A nanobody against a SnoaL-like polyketide cyclase

The target is a SnoaL-like polyketide cyclase from Actinoplanes. The site combines helices and strands rich in aromatic residues with a glycine-rich stretch and a few acidic side chains.

Target sequence: MDATEIARAWFAMCRTGDEQRLADLVTDDFVAHGPGGSGDRAAFTTWLRWYPAAFADQQPVVEDVIGSGDKVVVRYTIRSTYRGGYLDLPPGGQSVRETGIIIFRLAGEKVAESWFEGNDLEVARQIGGRIIPA

Starting nanobody sequence: EVQVVESGGGLVQPGGSLRLSCAASGFTESLSYFAWGWYRQAPGNQHERVAIITSGGSTYYPDSVKGRFTISRDNAKNTGYLQMNSLKSEDTAVYYCATIAPSGRFSLRYYWGQGTQVTVSS

Here is the predicted structure of the unmutated complex.
């Protein structure tokens, strides 16, 4: 499975929240890393169930895919509709534009690790959040 | 302030049972999309996850406790539980509860309790 197919499968999984798609795509010992912390495959299913419920009608665009050794780097944009459930911000039906970079480490045909960085503060602003200095 | 507090630990004989509780308070958001996890640490060892229940209700256990431990949750009470049966001396540890929140994109945030001691000794 080439790097572009991995990226498409990843975002199809995220859009649907489908745990079978997760099981097909990642190893049993999969770990996801992000700014808020890390979780194994079982813990990650909690995020997976939440994400499409909070951000519906996801339209991903893969902007770049870079493969080197056992790593795949994906730069992406996702447009979606906010349905509530993030940062205690009420559902306003806002159009959301998310951008980010994910690095995947492959083990054979499957993803064994992921690292995510993205525009979480800008997403928070789009759904009505404000940053207030302490 | 967000708090996660364990209770129900204690001293028990081999073969006995304990039920641990984990109460979450001070969250401004619904915990319906959180997972609950129970972890333990014996002296000289790293943390071991002994149970997780996902927001969808699926449960996972390592082989060391499978069939003996049961995790459950009560979303109305913001409480998680660990029923521990057929306890063995090897189960002696400090047990920690965590609530596990979706945190932004592709990530999770853990909220830990301070731990409760479980001692299995004849």
């Amino acid at each position: 499975m080439d790097a572009t197919e991995i990226a498409r499968a990843w975002f199809a999984m995220c859009r649907t929240g489908d745990e079978q798609r997760l099981a097909d795509l990642v190893t049993d010992d999969f770990v996801a890393h992000g700014p808020g912390g890390s979780g194994d495959r079982a813990a990650f299913t909690t995020w997976l169930r939440w994400y499409p419920a909070a951000f519906a009608d996801q339209q991903p665009v893969v902007e770049d895919v870079i493969g080197s050794g056992d790593k795949v780097v994906v730069r992406y944009t996702i447009r979606s509709t906010y349905r509530g459930g993030y940062l205690d911000l009420p559902p306003g039906g806002q159009s959301v534009r998310e951008t980010g970079i994910i690095i995947f480490r492959l083990a054979g045909e499957k993803v064994a690790e992921s690292w995510f960085e993205g525009n979480d503060l800008e997403v928070a602003r789009q759904i009505g959040g404000r940053i207030i200095p302490a | 302030e967000v708090q996660v507090v364990e209770s129900g630990g204690g001293l028990v004989q081999p073969g006995g049972s304990l039920r641990l509780s984990c109460a979450a308070s001070g969250f401004t958001e619904s915990l319906s999309y959180f997972a609950w996890g129970w972890y333990r640490q014996a002296p000289g060892n790293q943390h071991e996850r002994v149970a997780i229940i996902t927001s969808g209700g699926s449960t996972y256990y390592p082989d060391s406790v499978k069939g003996r431990f049961t995790i459950s949750r009560d979303n109305a009470k913001n409480t998680g539980y660990l029923q521990m049966n057929s306890l063995k001396s090897e189960d002696t540890a400090v047990y920690y509860c965590a609530t596990i929140a979706p945190s932004g994109r592709f990530s999770l945030r853990y909220y830990w309790g301070q731990g409760t001691q479980v001692t299995v000794s004849s």

Numbering runs sequentially along each chain, not by an antibody scheme. All structures and effects here are computed rather than measured, and real binding may differ.

At the start, binder CDR3 puts F106 among the target's aromatics, pairs R105 with target E98 and D120, and bonds through its L108 backbone to target G37. CDR1 and CDR2 rest on the target helix around T46, and framework R49 forms a salt bridge with target D40.

The first variant, F106G, is predicted to bind the target more strongly. The phenylalanine lies against target W10, C14, W47, Y76, I102 and F116, whereas glycine only grazes its surroundings. Lost contacts do not explain a gain, though removing the ring may let the loop settle more comfortably. This becomes the working design.

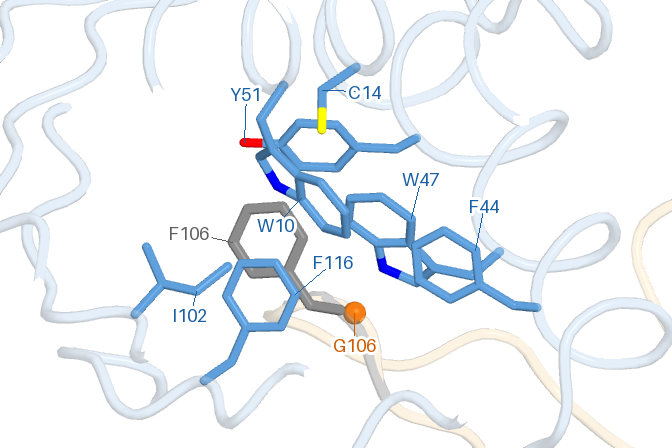
Binder F106G, with the old side chain gray, the new residue orange and target residues, including W10, W47 and F116, blue. Dashes in these pictures mark polar contacts in a single prediction; only those that persist from model to model count as bonds in the text.

Under S55N, in CDR2, predicted affinity holds steady. Serine hardly reaches target T46 and R49, while asparagine rests against both and hydrogen bonds to the T46 backbone. Binder Y33 and R105 lose some packing, which may offset the gain. The working design keeps serine.

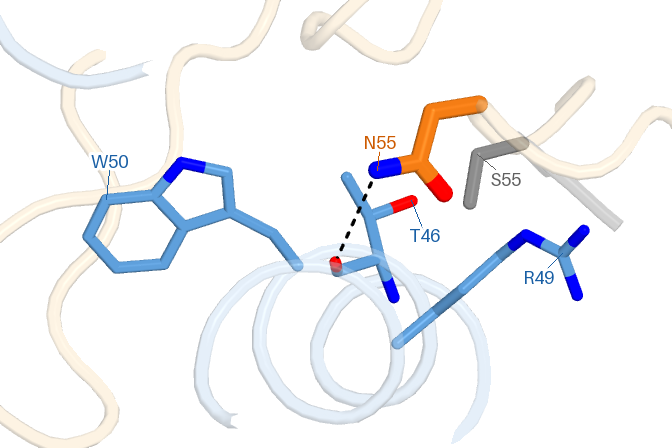
Binder S55N beside target T46, R49 and W50.

Carrying R105D, the modelled complex appears less stable than the working design. Arginine lies against target F116 and forms a salt bridge with E98. Aspartate gives that up and sits near target D120, where repulsion is a likely cost, and binder G104 loses its backbone hydrogen bond to target W47.

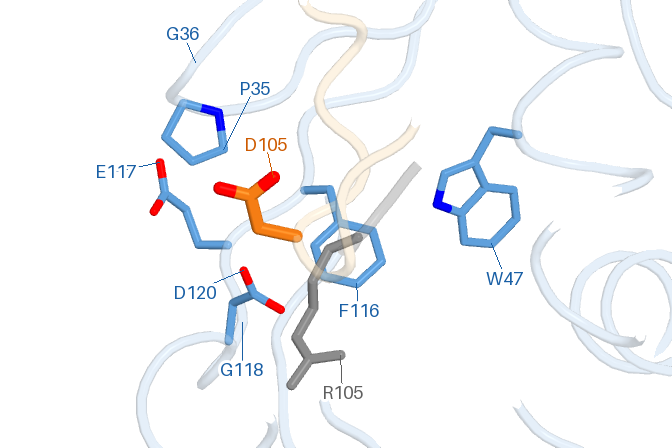
Binder R105D with target P35, W47, F116 and D120.

Judged against the working design, P102M + R105W greatly diminishes predicted binding. It replaces both the proline resting on target W47 and W50 and the arginine paired with target E98. The variant cannot be placed reliably, so its new contacts are unknown, and neither mutation can be blamed alone.

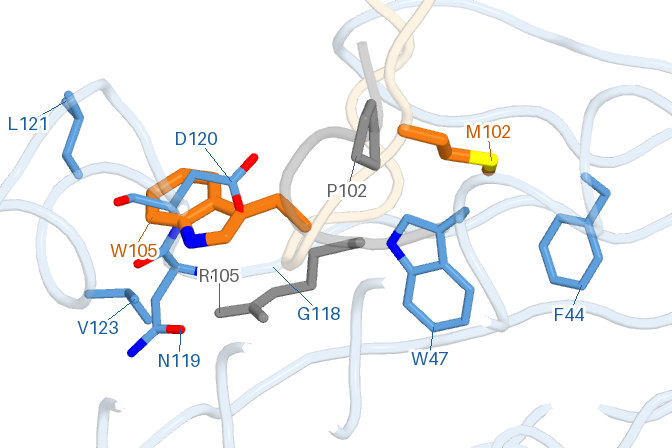
Binder P102M + R105W laid onto the earlier design's pose, near target F44, W47 and D120.

The R105Y variant is expected to gain affinity. Tyrosine gives up the salt bridge but hydrogen bonds to target W10 and nestles among W47, Y51, Y76, I78, E98, I102 and F116. This largely aromatic pocket seems to prefer a ring with a polar tip to a charge. The mutation joins the working design.

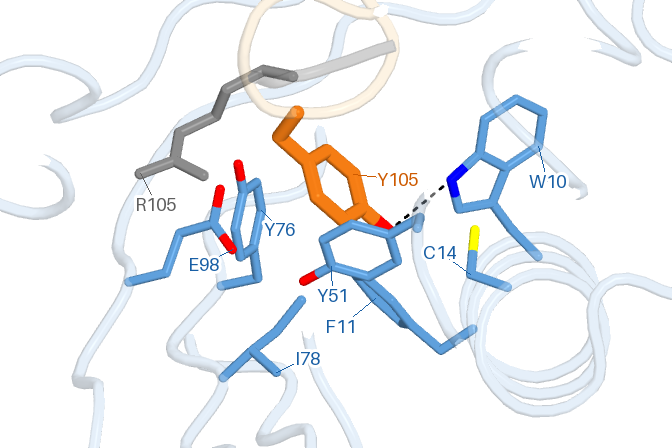
Binder R105Y among target W10, Y51, Y76, I78 and E98.

Here Y33H + S103Y raises predicted binding. In CDR1, histidine keeps the tyrosine's contact with target W50 and adds a hydrogen bond to the target G85 backbone. In CDR3, a serine that skims target W47, Y86 and D120 becomes a tyrosine lying against target G36, where the absence of a side chain may leave room for a ring. The credit cannot be divided, and both mutations are carried forward.

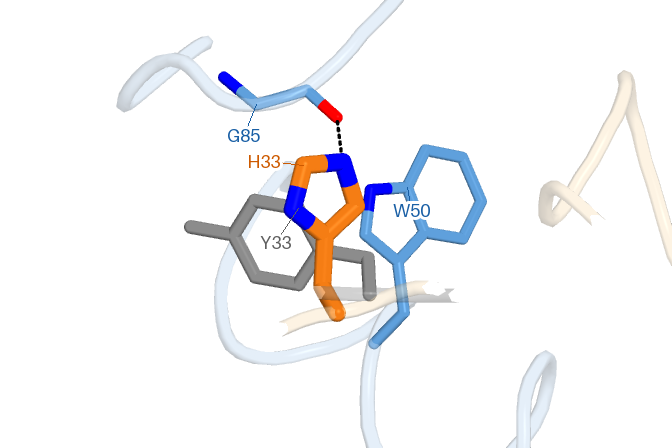
Binder Y33H with target W50 and G85.

All told, the Y105T + G106I variant is predicted to bind much more weakly. Threonine hydrogen bonds to target E98 and D120 but loses the bond to W10 and most of the tyrosine's aromatic neighbours. Isoleucine puts bulk back at 106, against target W10, F44, W47, I102 and F116. Either could be costly, since both undo features favored earlier.

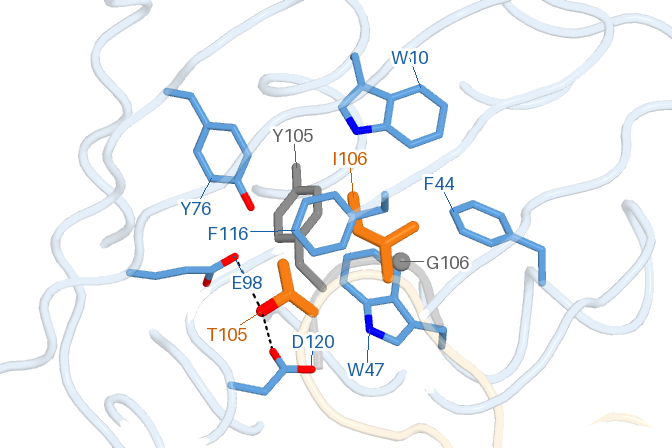
Binder Y105T + G106I with target W10, W47, E98, F116 and D120.

Under G104P + S107E, computed affinity drops sharply, and no dependable pose emerges. In the working design, the G104 backbone hydrogen bonds to target W47 and Y86, while S107 touches target G34 and bonds to the backbone of G36 and G37. Proline removes an amide hydrogen and restricts the loop, and glutamate may be too long to stand in for serine.

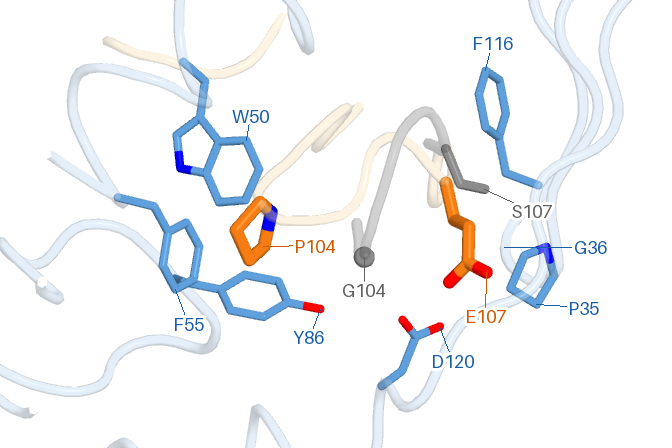
Binder G104P + S107E laid onto the earlier design's pose, near target P35, G36, Y86 and D120.

Carrying G104H + S107M, the predicted complex appears far less stable, with a pose too uncertain to read. Both mutations add bulk where small residues made hydrogen bonds, and methionine has no hydroxyl to offer the target backbone. Because the same positions change together again, their separate costs remain unknown.

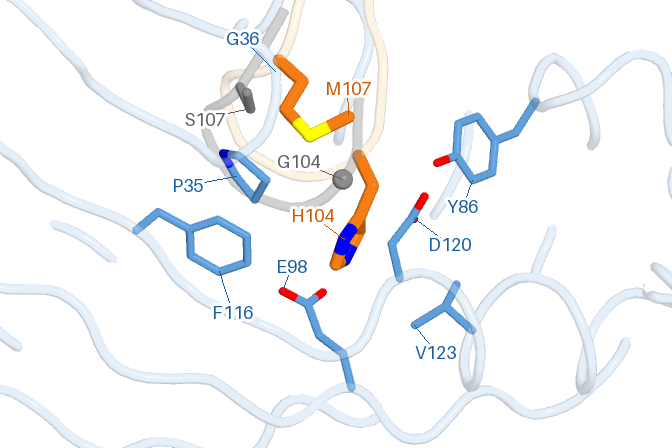
Binder G104H + S107M with target P35, G36, Y86 and F116.

Against the working design, Y105R + L108W gives much poorer modelled binding. Arginine forms salt bridges with target E98 and D120 but gives up the W10 bond and most of the aromatic packing. Tryptophan spreads over target A32, S38, G39, A43, F44 and W47 and bonds to the S38 backbone, while the leucine's backbone pairing with G37 disappears. The nanobody shifts, and binder T28 and E29 lose contacts with target D88. The new contacts apparently do not make up for the original seating.

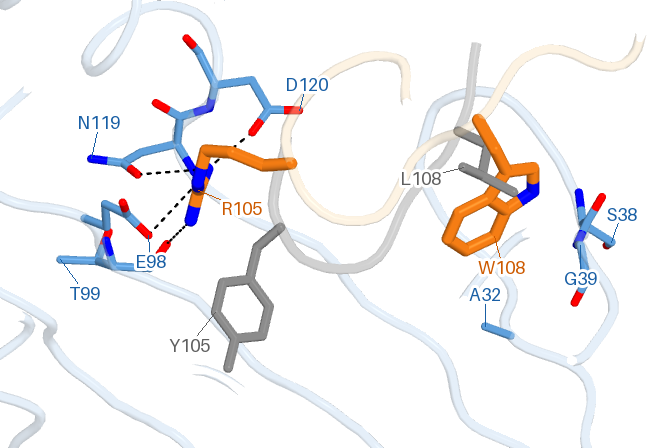
Binder Y105R + L108W with target A32, S38, E98 and D120.

The I52D + G104S variant is expected to lose a great deal of affinity. In CDR2, aspartate trades the isoleucine's contact with target A43 for a hydrogen bond to T46 and a salt bridge with target R49. Serine touches target F116 and bonds to D120, in place of the glycine's backbone bonds to W47 and Y86. The pose moves here too, and either mutation could be responsible.

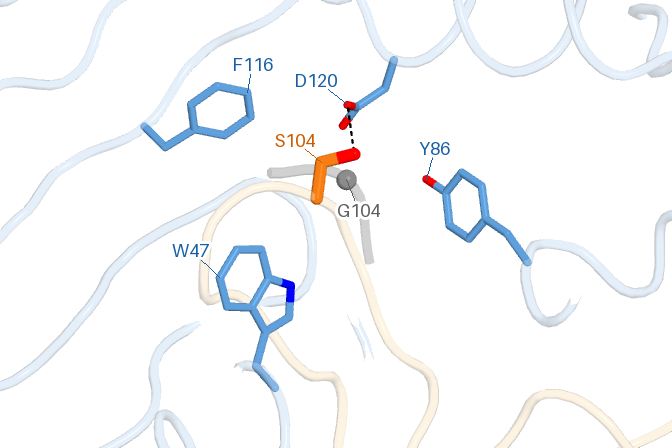
Binder G104S with target W47, Y86, F116 and D120.

Here L108Q alone lowers predicted binding steeply. Leucine rests on target A43 while its backbone pairs with G37, and with glutamine there is no trustworthy placement. Glutamine could in principle make the same backbone bond, so the nonpolar side chain probably helps hold this stretch in position.

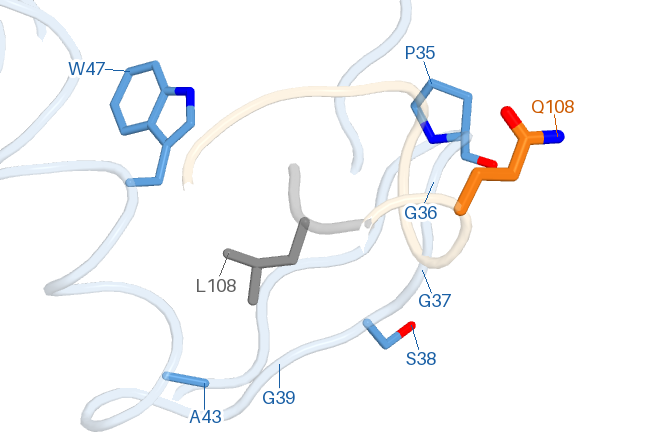
Binder L108Q laid onto the earlier design's pose, near target G37, S38, A43 and W47.

The H33D + Y105L variant binds more weakly in the prediction. Aspartate stays against target W50 but loses the bond to G85. Leucine keeps much of the pocket, including target W47, Y51, Y76 and F116, but misses F11 and I78 and cannot hydrogen bond to W10. A less complete fit is a plausible cause, though the new charge at 33 may contribute.

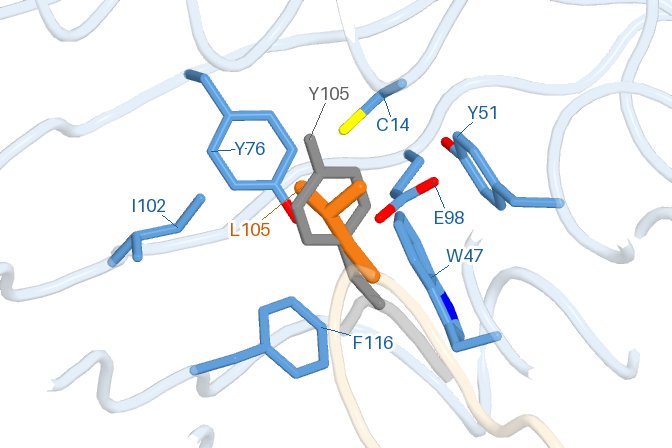
Binder Y105L among target W47, Y51, Y76, I102 and F116.

Under G104R, predicted affinity goes down. Arginine gains salt bridges with target E98 and D120 and a hydrogen bond to N119, and binder S55 and Y103 pick up bonds of their own. However, the glycine's backbone bonds to target W47 and Y86 are gone, and binder Y105 loses touch with target I78. The loop shape that glycine allows seems worth more than the added charge pairs.

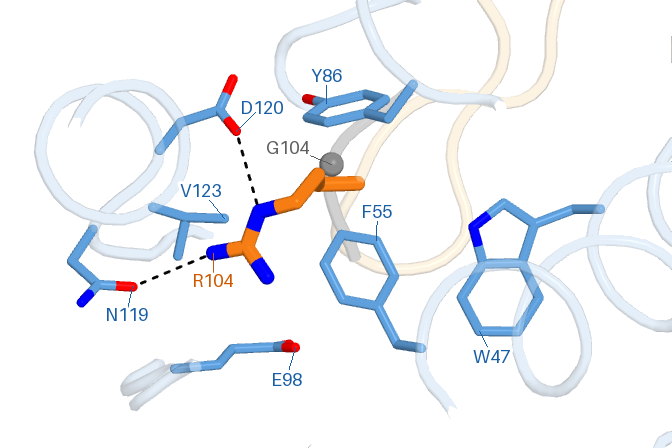
Binder G104R with target W47, Y86, E98, N119 and D120.

Carrying H33Q, the modelled complex appears about as stable as the working design. Glutamine keeps the contact with target W50 and loses the hydrogen bond to G85, which suggests that this bond adds little. Histidine stays.

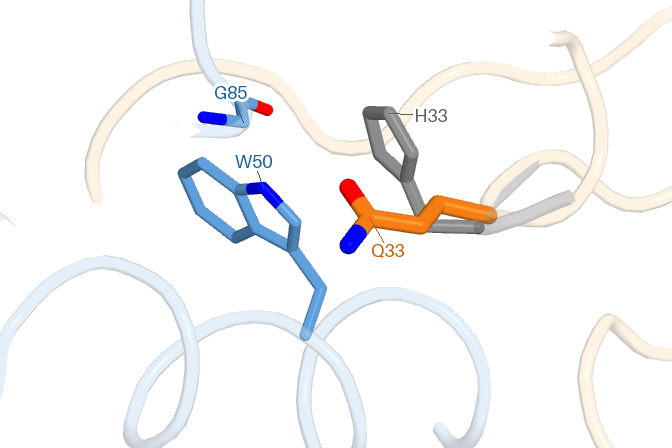
Binder H33Q with target W50 and G85.

Judged against the working design, R109H makes no appreciable change to predicted binding. Both side chains merely brush target G36, so this CDR3 position probably has little at stake. Binder Y105 gains some packing against target W10 without evident benefit, and the mutation is not kept.

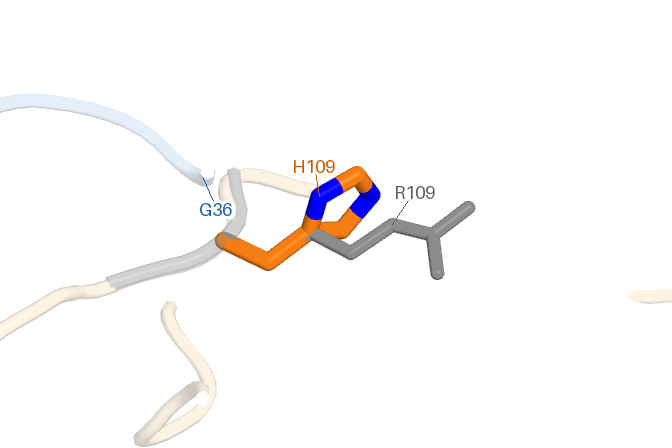
Binder R109H beside target G36.

The best design overall carries Y33H + S103Y + R105Y + F106G and is predicted to bind far better than the starting nanobody, with a confidently modelled interface.

Final sequence: EVQVVESGGGLVQPGGSLRLSCAASGFTESLSHFAWGWYRQAPGNQHERVAIITSGGSTYYPDSVKGRFTISRDNAKNTGYLQMNSLKSEDTAVYYCATIAPYGYGSLRYYWGQGTQVTVSS

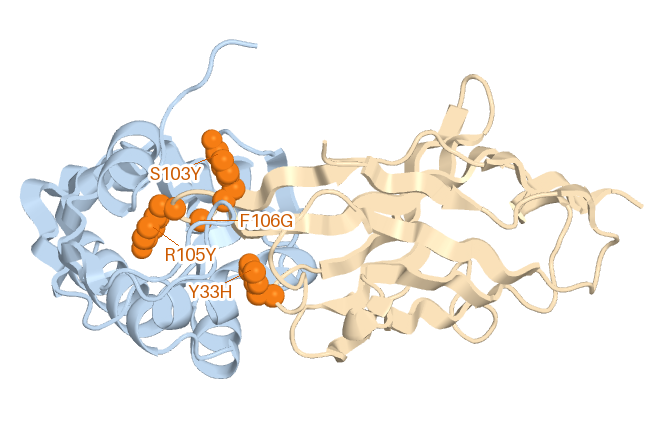
The whole final complex, with the target pale blue, the binder pale orange and the side chains that differ from the start as orange spheres.

The predictions favor a binder whose CDR3 places tyrosine at 105 in the target's aromatic pocket, hydrogen bonded to W10, with glycine on either side at 104 and 106. They favor nonpolar leucine at 108, which joins binder S107 and Y110 in bonding to the target backbone from G36 to S38. Binder P102 and S107 look worth keeping, though neither is changed alone. Around this core, binder I52 rests on target A43 and binder R49 pairs with target D40. Binder H33 and Y103 are favored as a pair, with glutamine serving about as well at 33, and positions 55 and 109 tolerate the changes tried.

The predictions disfavor charge at binder 105, especially negative charge near target D120, as well as bulk at 104 or 106 and glutamine at 108. Extra salt bridges do not improve predicted binding in any variant that also loses the CDR3 backbone bonds made at 104 or 108.